# Designing a minibinder for ThsB

The target is the Thoeris protein ThsB, a TIR-like domain-containing protein.

Target sequence: MAKKCFLSFHYKDDNWRVSQVRQIGAIEKQPLLDSNKWEEIKKKGDKAIEDWIADNMKGKECLVVLVGEKTASRRWVKHEIKKAWADGLAVLAIHIHNLKDSDGNQSTKGANPFTGLVVDGKAVSGKVYDPPFSTSTYVYDHIKQNIESWVTDAVKAR

Starting binder: ESEYIRMFRDMFESFGFSPEQIAEFERALREAPSENDAYRAAHKIMKKYGYFPDNDFDYELFQ

Backbone model:
Amino acid sequence: MAKKCFLSFHYKDDNWRVSQVRQIGAIEKQPLLDSNKWEEIKKKGDKAIEDWIADNMKGKECLVVLVGEKTASRRWVKHEIKKAWADGLAVLAIHIHNLKDSDGNQSTKGANPFTGLVVDGKAVSGKVYDPPFSTSTYVYDHIKQNIESWVTDAVKAR
Amino acid sequence: ESEYIRMFRDMFESFGFSPEQIAEFERALREAPSENDAYRAAHKIMKKYGYFPDNDFDYELFQ
């Protein structure tokens, strides 16, 4: 049975890297927004984004942060981590900087996204996986082979 | 068959593209002169079919 996950990522830099991970069928995840839905949410502002996040976290058991170069600094990524933690979801992160973007370019390893986050006076913590390969397709295969067990372990540990 | 082509085929299948759309992807991958050009071609076709709608906008979560 596929694990129910919420994927947190920096869309602008990493959407193509993220789509490579999203197609791995071992996990269920929230849908990508198509152009019409994106325009609707953008027009409604921050409240609509918060509501979308809350709605899409309902029934999920794990937040998976897909970490590119700037992911840890992004306001909405921080919001998603705190929301998931407060709601009792397991959390984990996976570095994806060595997956190629839409131009075929790799990126630089980003910071640990959990560092410095506090919810209800307690530090947020979760496993951070860094596939040990510089070749994009090896990174993809490593994530494909392991993501189900990583999510399972995180859920057991919560 | 190269590893990135297999990865893209998995991706195309997971999105449920029609046989005609898959043929379009396969032709673009075959005609690409390099791996990086194949990445660009795959992304371009995905955009044609309504995915990744907004490379020109900077919104933290969904850009």
């Amino acid at each position: 049975m596929a694990k129910k996950c919420f994927l947190s990522f920096h869309y602008k830099d990493d959407n193509w890297r993220v789509s490579q991970v999203r197609q791995i069928g071992a996990i269920e995840k929230q849908p990508l927004l198509d152009s019409n839905k994106w325009e609707e949410i953008k027009k409604k502002g921050d409240k609509a984004i918060e509501d979308w996040i809350a709605d899409n976290m309902k029934g999920k058991e794990c937040l998976v942060v897909l970490v590119g170069e700037k992911t840890a600094s992004r306001r909405w990524v921080k919001h998603e981590i705190k929301k998931a933690w407060a709601d009792g979801l397991a959390v984990l992160a996976i570095h994806i900087h060595n997956l190629k973007d839409s131009d075929g370019n790799q990126s630089t390893k980003g910071a640990n996204p959990f560092t410095g986050l506090v919810v209800d006076g307690k530090a947020v913590s979760g496993k951070v996986y860094d596939p040990p390969f510089s070749t994009s397709t090896y990174v993809y295969d490593h994530i494909k082979q392991n993501i189900e067990s990583w999510v399972t372990d995180a859920v057991k540990a919560r | 068959e190269s590893e990135y082509i297999r990865m893209f085929r998995d991706m195309f299948e997971s999105f449920g593209f029609s046989p005609e759309q898959i043929a379009e992807f396969e032709r673009a991958l075959r005609e690409a002169p390099s791996e990086n050009d194949a990445y660009r071609a795959a992304h371009k076709i995905m955009k044609k079919y309504g995915y990744f709608p907004d490379n020109d906008f900077d919104y933290e979560l969904f850009q």

All structures and mutation effects here are computed predictions, not measurements.

## F62H

Q: The binder's loop residue Phe62 rests on target Leu33 and Trp52. Is F62H predicted to outperform the starting design at binding?

A: No, they perform alike, so the start remains the running best. His62 meets target Phe9 and His10 and hydrogen-bonds to Glu80, while binder Phe57 leaves target Trp38. Gains and losses may cancel.

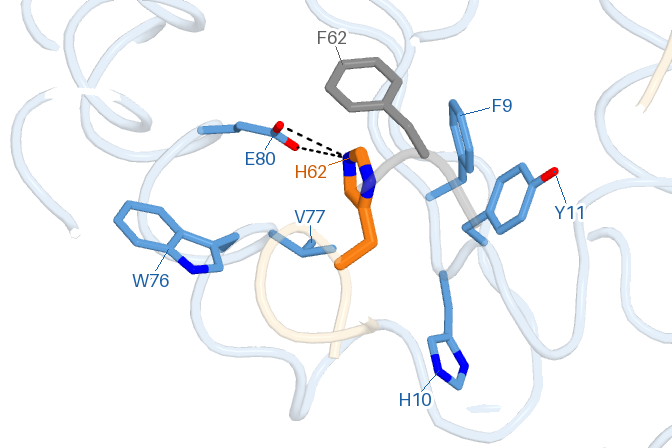
F62H near target Phe9, His10 and Glu80, with the old side chain gray, the new one orange and target residues blue. Throughout, dashed lines are the polar contacts of just the one model drawn; the text follows the consensus of the predictions, so the two can differ.

## F52L

Q: Binder Phe52, in the loop, contacts target Asn15, Trp16 and Ser19. What is the expected binding outcome of F52L relative to the running best?

A: Likely improved, and F52L is kept. Leu52 touches only Trp16, but the pose shifts: binder Ser14 and Asn36 gain backbone partners at target Gln23 and Asp103, though Asn36 loses its bond to Lys100. The smaller side chain may let the binder settle better.

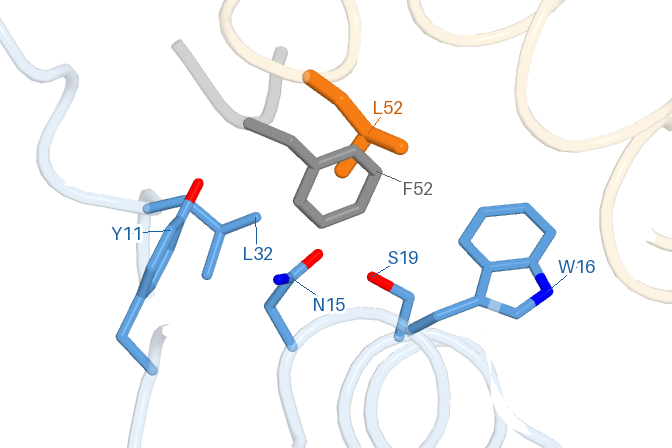
F52L beside target Asn15, Trp16 and Ser19.

## H43A+F57E

Q: Binder His43, in helix 3, lies against target Trp16 and Ser102, and loop residue Phe57 against Ser35 and Trp38. Does H43A+F57E tend to improve or spoil predicted binding?

A: It tends to spoil it and is dropped. No reliable pose emerges. Removing two rings that cover tryptophans could be costly, but their effects cannot be separated.

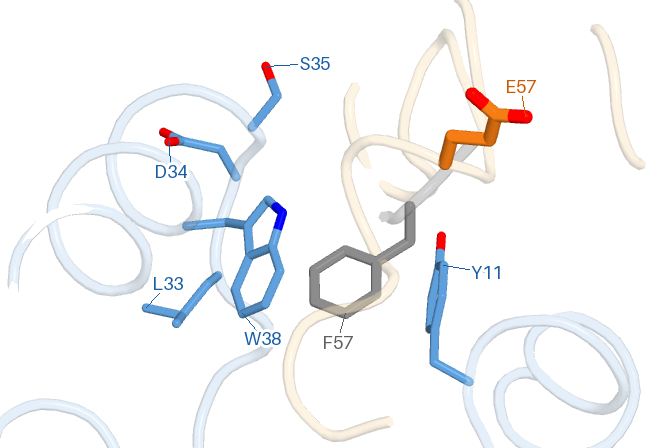
F57E with target Ser35 and Trp38.

## D10G+M11I

Q: In helix 1, binder Asp10 hydrogen-bonds to target Tyr140 and pairs with Lys144, while Met11 touches Trp16, Gln20 and Gln23. Is D10G+M11I predicted to outperform the running best?

A: No, it underperforms and is discarded. Gly10 makes no lasting contact, and Ile11 trades Trp16 for Tyr140. Either the lost salt bridge or isoleucine's shorter reach could be responsible.

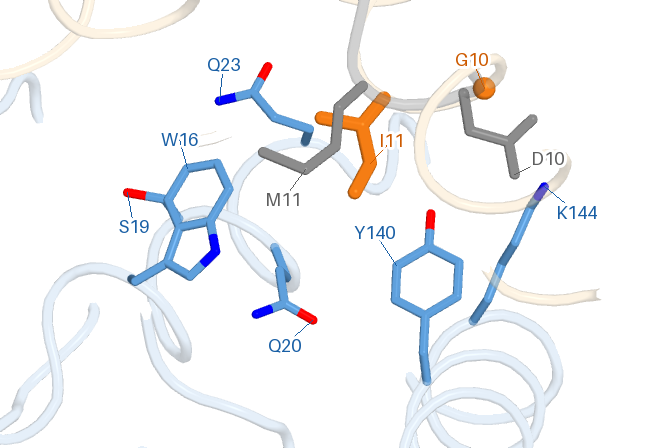
D10G+M11I near target Trp16, Gln23, Tyr140 and Lys144.

## D10E+Q63N

Q: Binder Asp10 engages target Tyr140 and Lys144, while terminal Gln63 only grazes Arg74, Arg75 and Trp76. How is D10E+Q63N expected to bind relative to the running best?

A: Likely better, and both mutations carry forward. Glu10 keeps both partners, and Asn63 hydrogen-bonds to target Glu80 and the Phe9 backbone. Binder Glu60 also gains a salt bridge to target Arg74. A better-anchored tail is plausible, but neither mutation is tested alone.

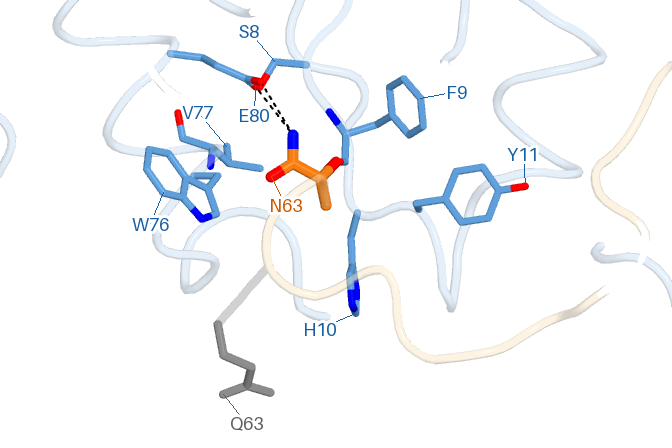
Q63N near target Phe9, Trp76 and Glu80.

## L61I

Q: Binder Leu61, in the tail, touches target Lys42 and makes a backbone hydrogen bond to Trp76. Does L61I tend to improve or spoil predicted binding?

A: It seems to do neither, so Leu61 stays. Ile61 merely brushes Lys42, suggesting that the old contacts contribute little.

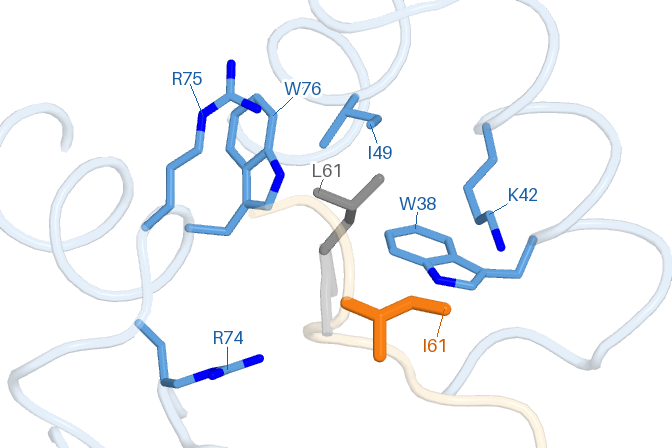
L61I near target Trp38, Lys42 and Trp76.

## F8R+N63K

Q: Binder Phe8, in helix 1, sits against target Trp16, and Asn63 bonds to Phe9 and Glu80. Is F8R+N63K predicted to outperform the running best?

A: No, it underperforms by a wide margin and is rejected. The binder has no dependable pose. A positive charge may suit Phe8's nonpolar setting poorly, though Lys63 could also contribute.

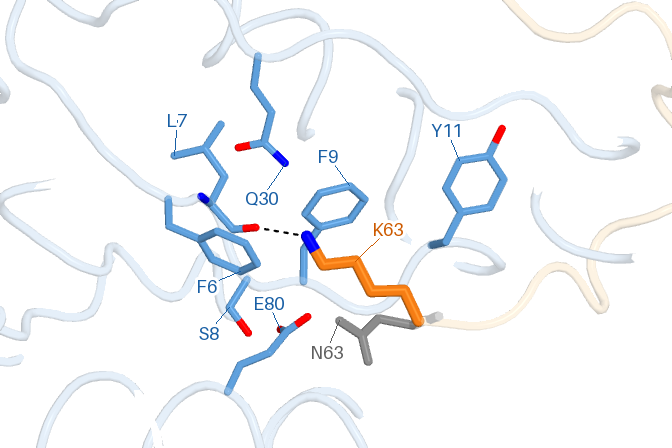
N63K with target Phe9 and Glu80.

## K47R

Q: Binder Lys47, in helix 3, has no persistent target contact. What binding outcome is expected for K47R relative to the running best?

A: Likely comparable, so Lys47 remains. Arg47 also stays clear of the target and preserves the charge, which probably explains the tolerance.

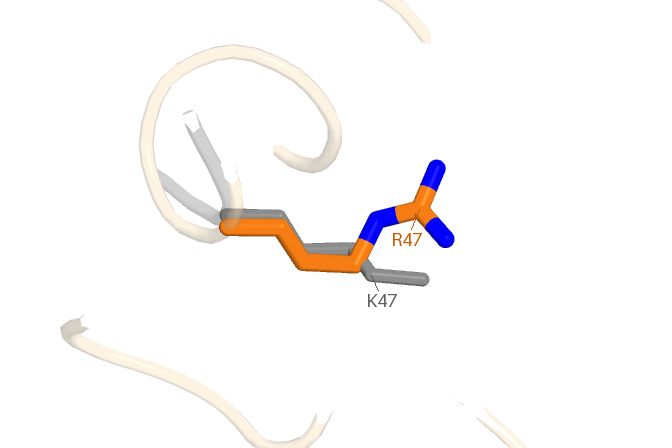
K47R, with no target residue close enough to draw.

## F8I

Q: Binder Phe8's one target partner is Trp16. Does F8I tend to improve or spoil predicted binding?

A: It tends to spoil it severely and is dropped. Again no reliable pose forms, this time after a single mutation. Hydrophobicity alone seems insufficient: a flat ring may be needed to fit Trp16 or to support the binder's own fold.

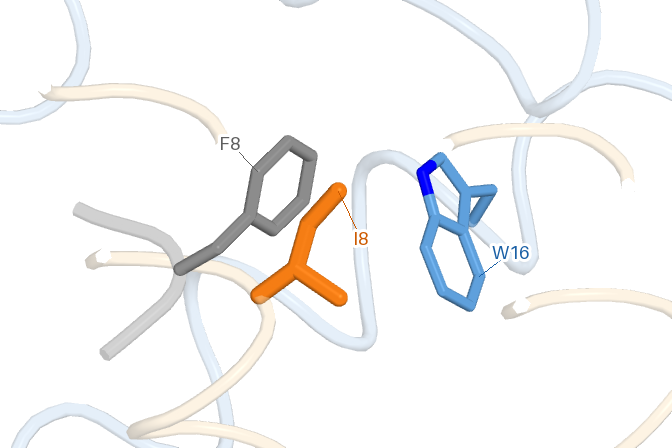
F8I beside target Trp16.

## S14G

Q: Binder Ser14, in helix 1, touches target Gln23 and hydrogen-bonds to its side chain and backbone. Is S14G predicted to outperform the running best?

A: Yes, it outperforms and becomes the running best. Gly14 makes a backbone hydrogen bond to target Lys29, and binder Phe15 reaches target Ser19. Losing the side chain may allow a closer fit that outweighs serine's bonds.

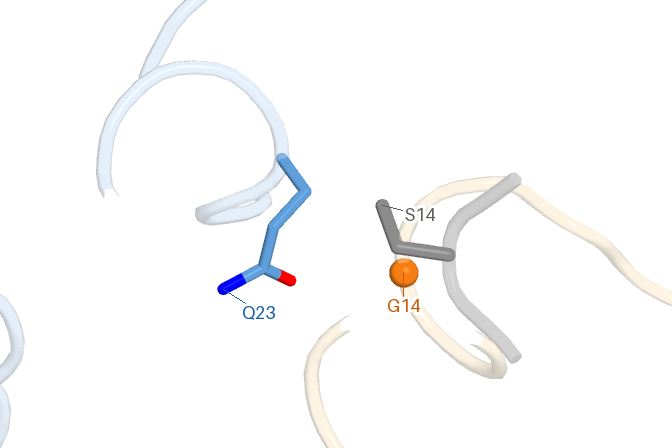
S14G beside target Gln23.

## E26V+L61I

Q: Binder Glu26, in helix 2, makes no sustained target contact, and Leu61 rests on target Lys42. How is E26V+L61I expected to bind relative to the running best?

A: Likely better, and both are kept. Ile61 now lies against target Trp38, while Val26 stays off the interface. L61I alone was neutral in an earlier background, so the contacts do not settle which mutation helps.

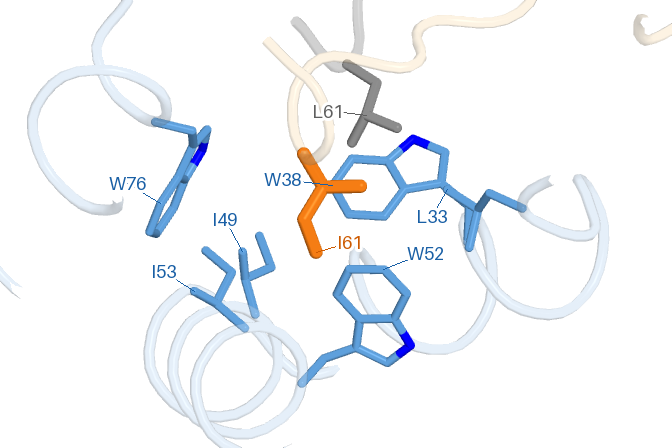
L61I near target Trp38, Ile49 and Trp52.

## F8Y+E60Q

Q: Binder Phe8 contacts target Trp16, and tail residue Glu60 forms a salt bridge with target Arg74. Does F8Y+E60Q tend to improve or spoil predicted binding?

A: It tends to spoil it, and neither is kept. Tyr8 stays on Trp16 and adds a hydrogen bond, while Gln60 only skims target Phe6, Trp38, Trp52 and Glu80. The lost charge pair or an ill-suited hydroxyl could be the cause.

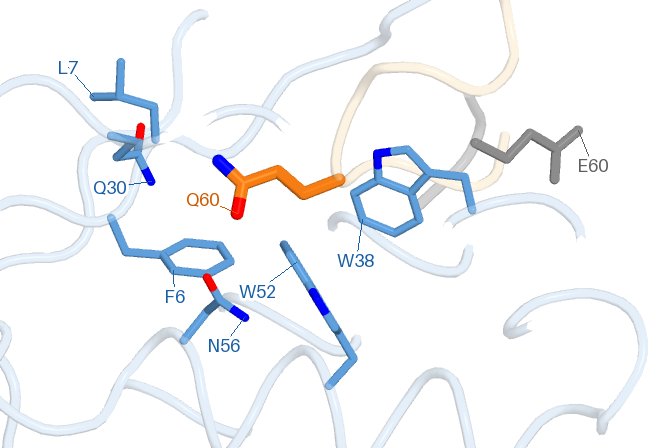
E60Q near target Phe6, Trp38 and Trp52.

## E10I

Q: Binder Glu10 bonds to target Tyr140 and Lys144, close to the like-charged Asp141. Is E10I predicted to outperform the running best?

A: No, it falls far short, so Glu10 stays. Ile10 makes only glancing contact with target Gln23, Tyr140 and Lys144. The acid's hydrogen bond and salt bridge apparently outweigh any repulsion from Asp141, consistent with D10G+M11I.

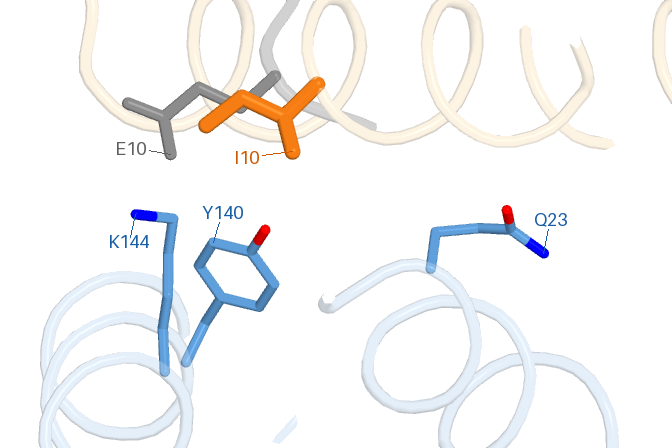
E10I near target Gln23, Tyr140 and Lys144.

## E3Q

Q: Binder Glu3, in helix 1, touches target Thr137 near the acidic Asp141. What binding outcome is expected for E3Q relative to the running best?

A: Likely comparable, and Glu3 remains. Gln3 keeps the Thr137 contact and removes the like charge, so that repulsion is probably minor.

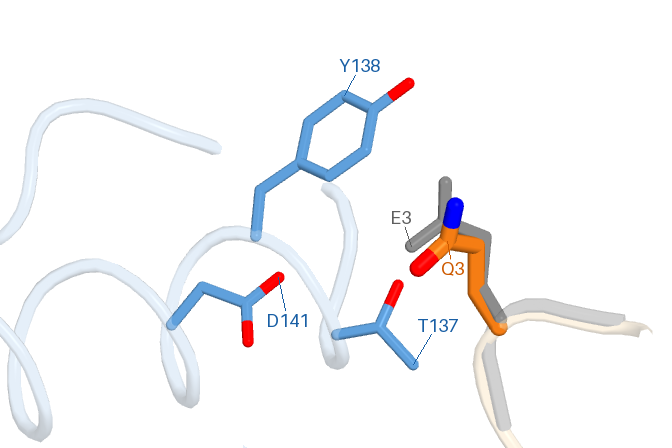
E3Q near target Thr137, Tyr138 and Asp141.

## Y39F

Q: Binder Tyr39, in helix 3, lies on target Lys100 and Gly104. Does Y39F tend to improve or spoil predicted binding?

A: It tends to spoil it and is dropped. Phe39 keeps both contacts, but binder Asn36 loses its bond to the target's Asp103 backbone. The hydroxyl may suit this polar loop, though the contacts show no direct role for it.

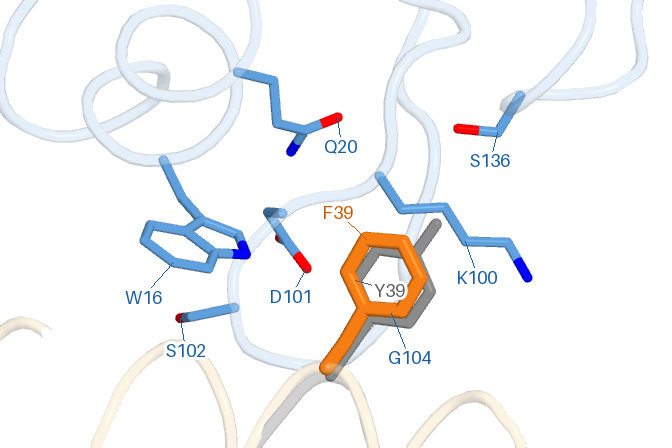
Y39F near target Lys100, Ser102 and Gly104.

## H43A+D56P

Q: Binder His43 contacts target Trp16 and Ser102, while loop residue Asp56 has no regular target partner. Is H43A+D56P predicted to outperform the running best?

A: No, it underperforms and is discarded. Ala43 retains both contacts with a smaller side chain, and Pro56 grazes target Asn15. Both mutants containing H43A fare worse, hinting that histidine's bulk matters, but proline could also distort the loop.

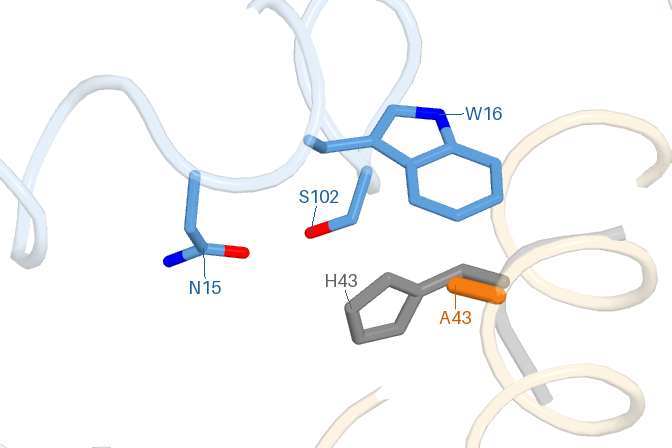
H43A beside target Trp16 and Ser102.

## The best design

The best design carries D10E+S14G+E26V+F52L+L61I+Q63N. It is predicted to bind far better than the start, with a confidently modelled interface.

Final binder: ESEYIRMFREMFEGFGFSPEQIAEFVRALREAPSENDAYRAAHKIMKKYGYLPDNDFDYEIFN

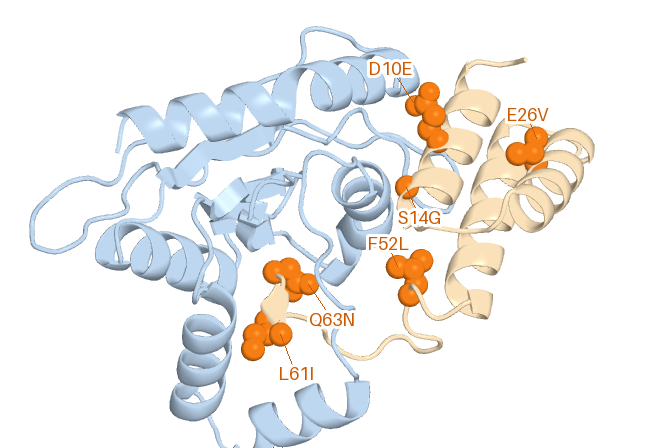
The final complex, with the target pale blue, the binder pale orange and side chains that differ from the start as orange spheres.

## What this target wants

The predictions favor enclosing target Trp16 with binder Phe8, Met11, Ala42, His43, Met46 and Leu52. Position 8 appears to need an aromatic ring, while position 52 does better with leucine than phenylalanine.

Around that center, they favor an acid at binder position 10 for target Tyr140 and Lys144, glycine at 14 near target Gln23 and Lys29, and tyrosine at 39 against the target's Lys100 loop. In the tail, binder Phe57 and Ile61 cover target Trp38, and Glu60 pairs with target Arg74, though the evidence there comes mostly from combined mutations. Binder positions 3, 47 and 62 tolerate the swaps tried.

The predictions argue against replacing the binder's Phe8 ring, removing the acid at 10 or stripping Tyr39's hydroxyl, and, less certainly, against shrinking His43 or neutralizing Glu60.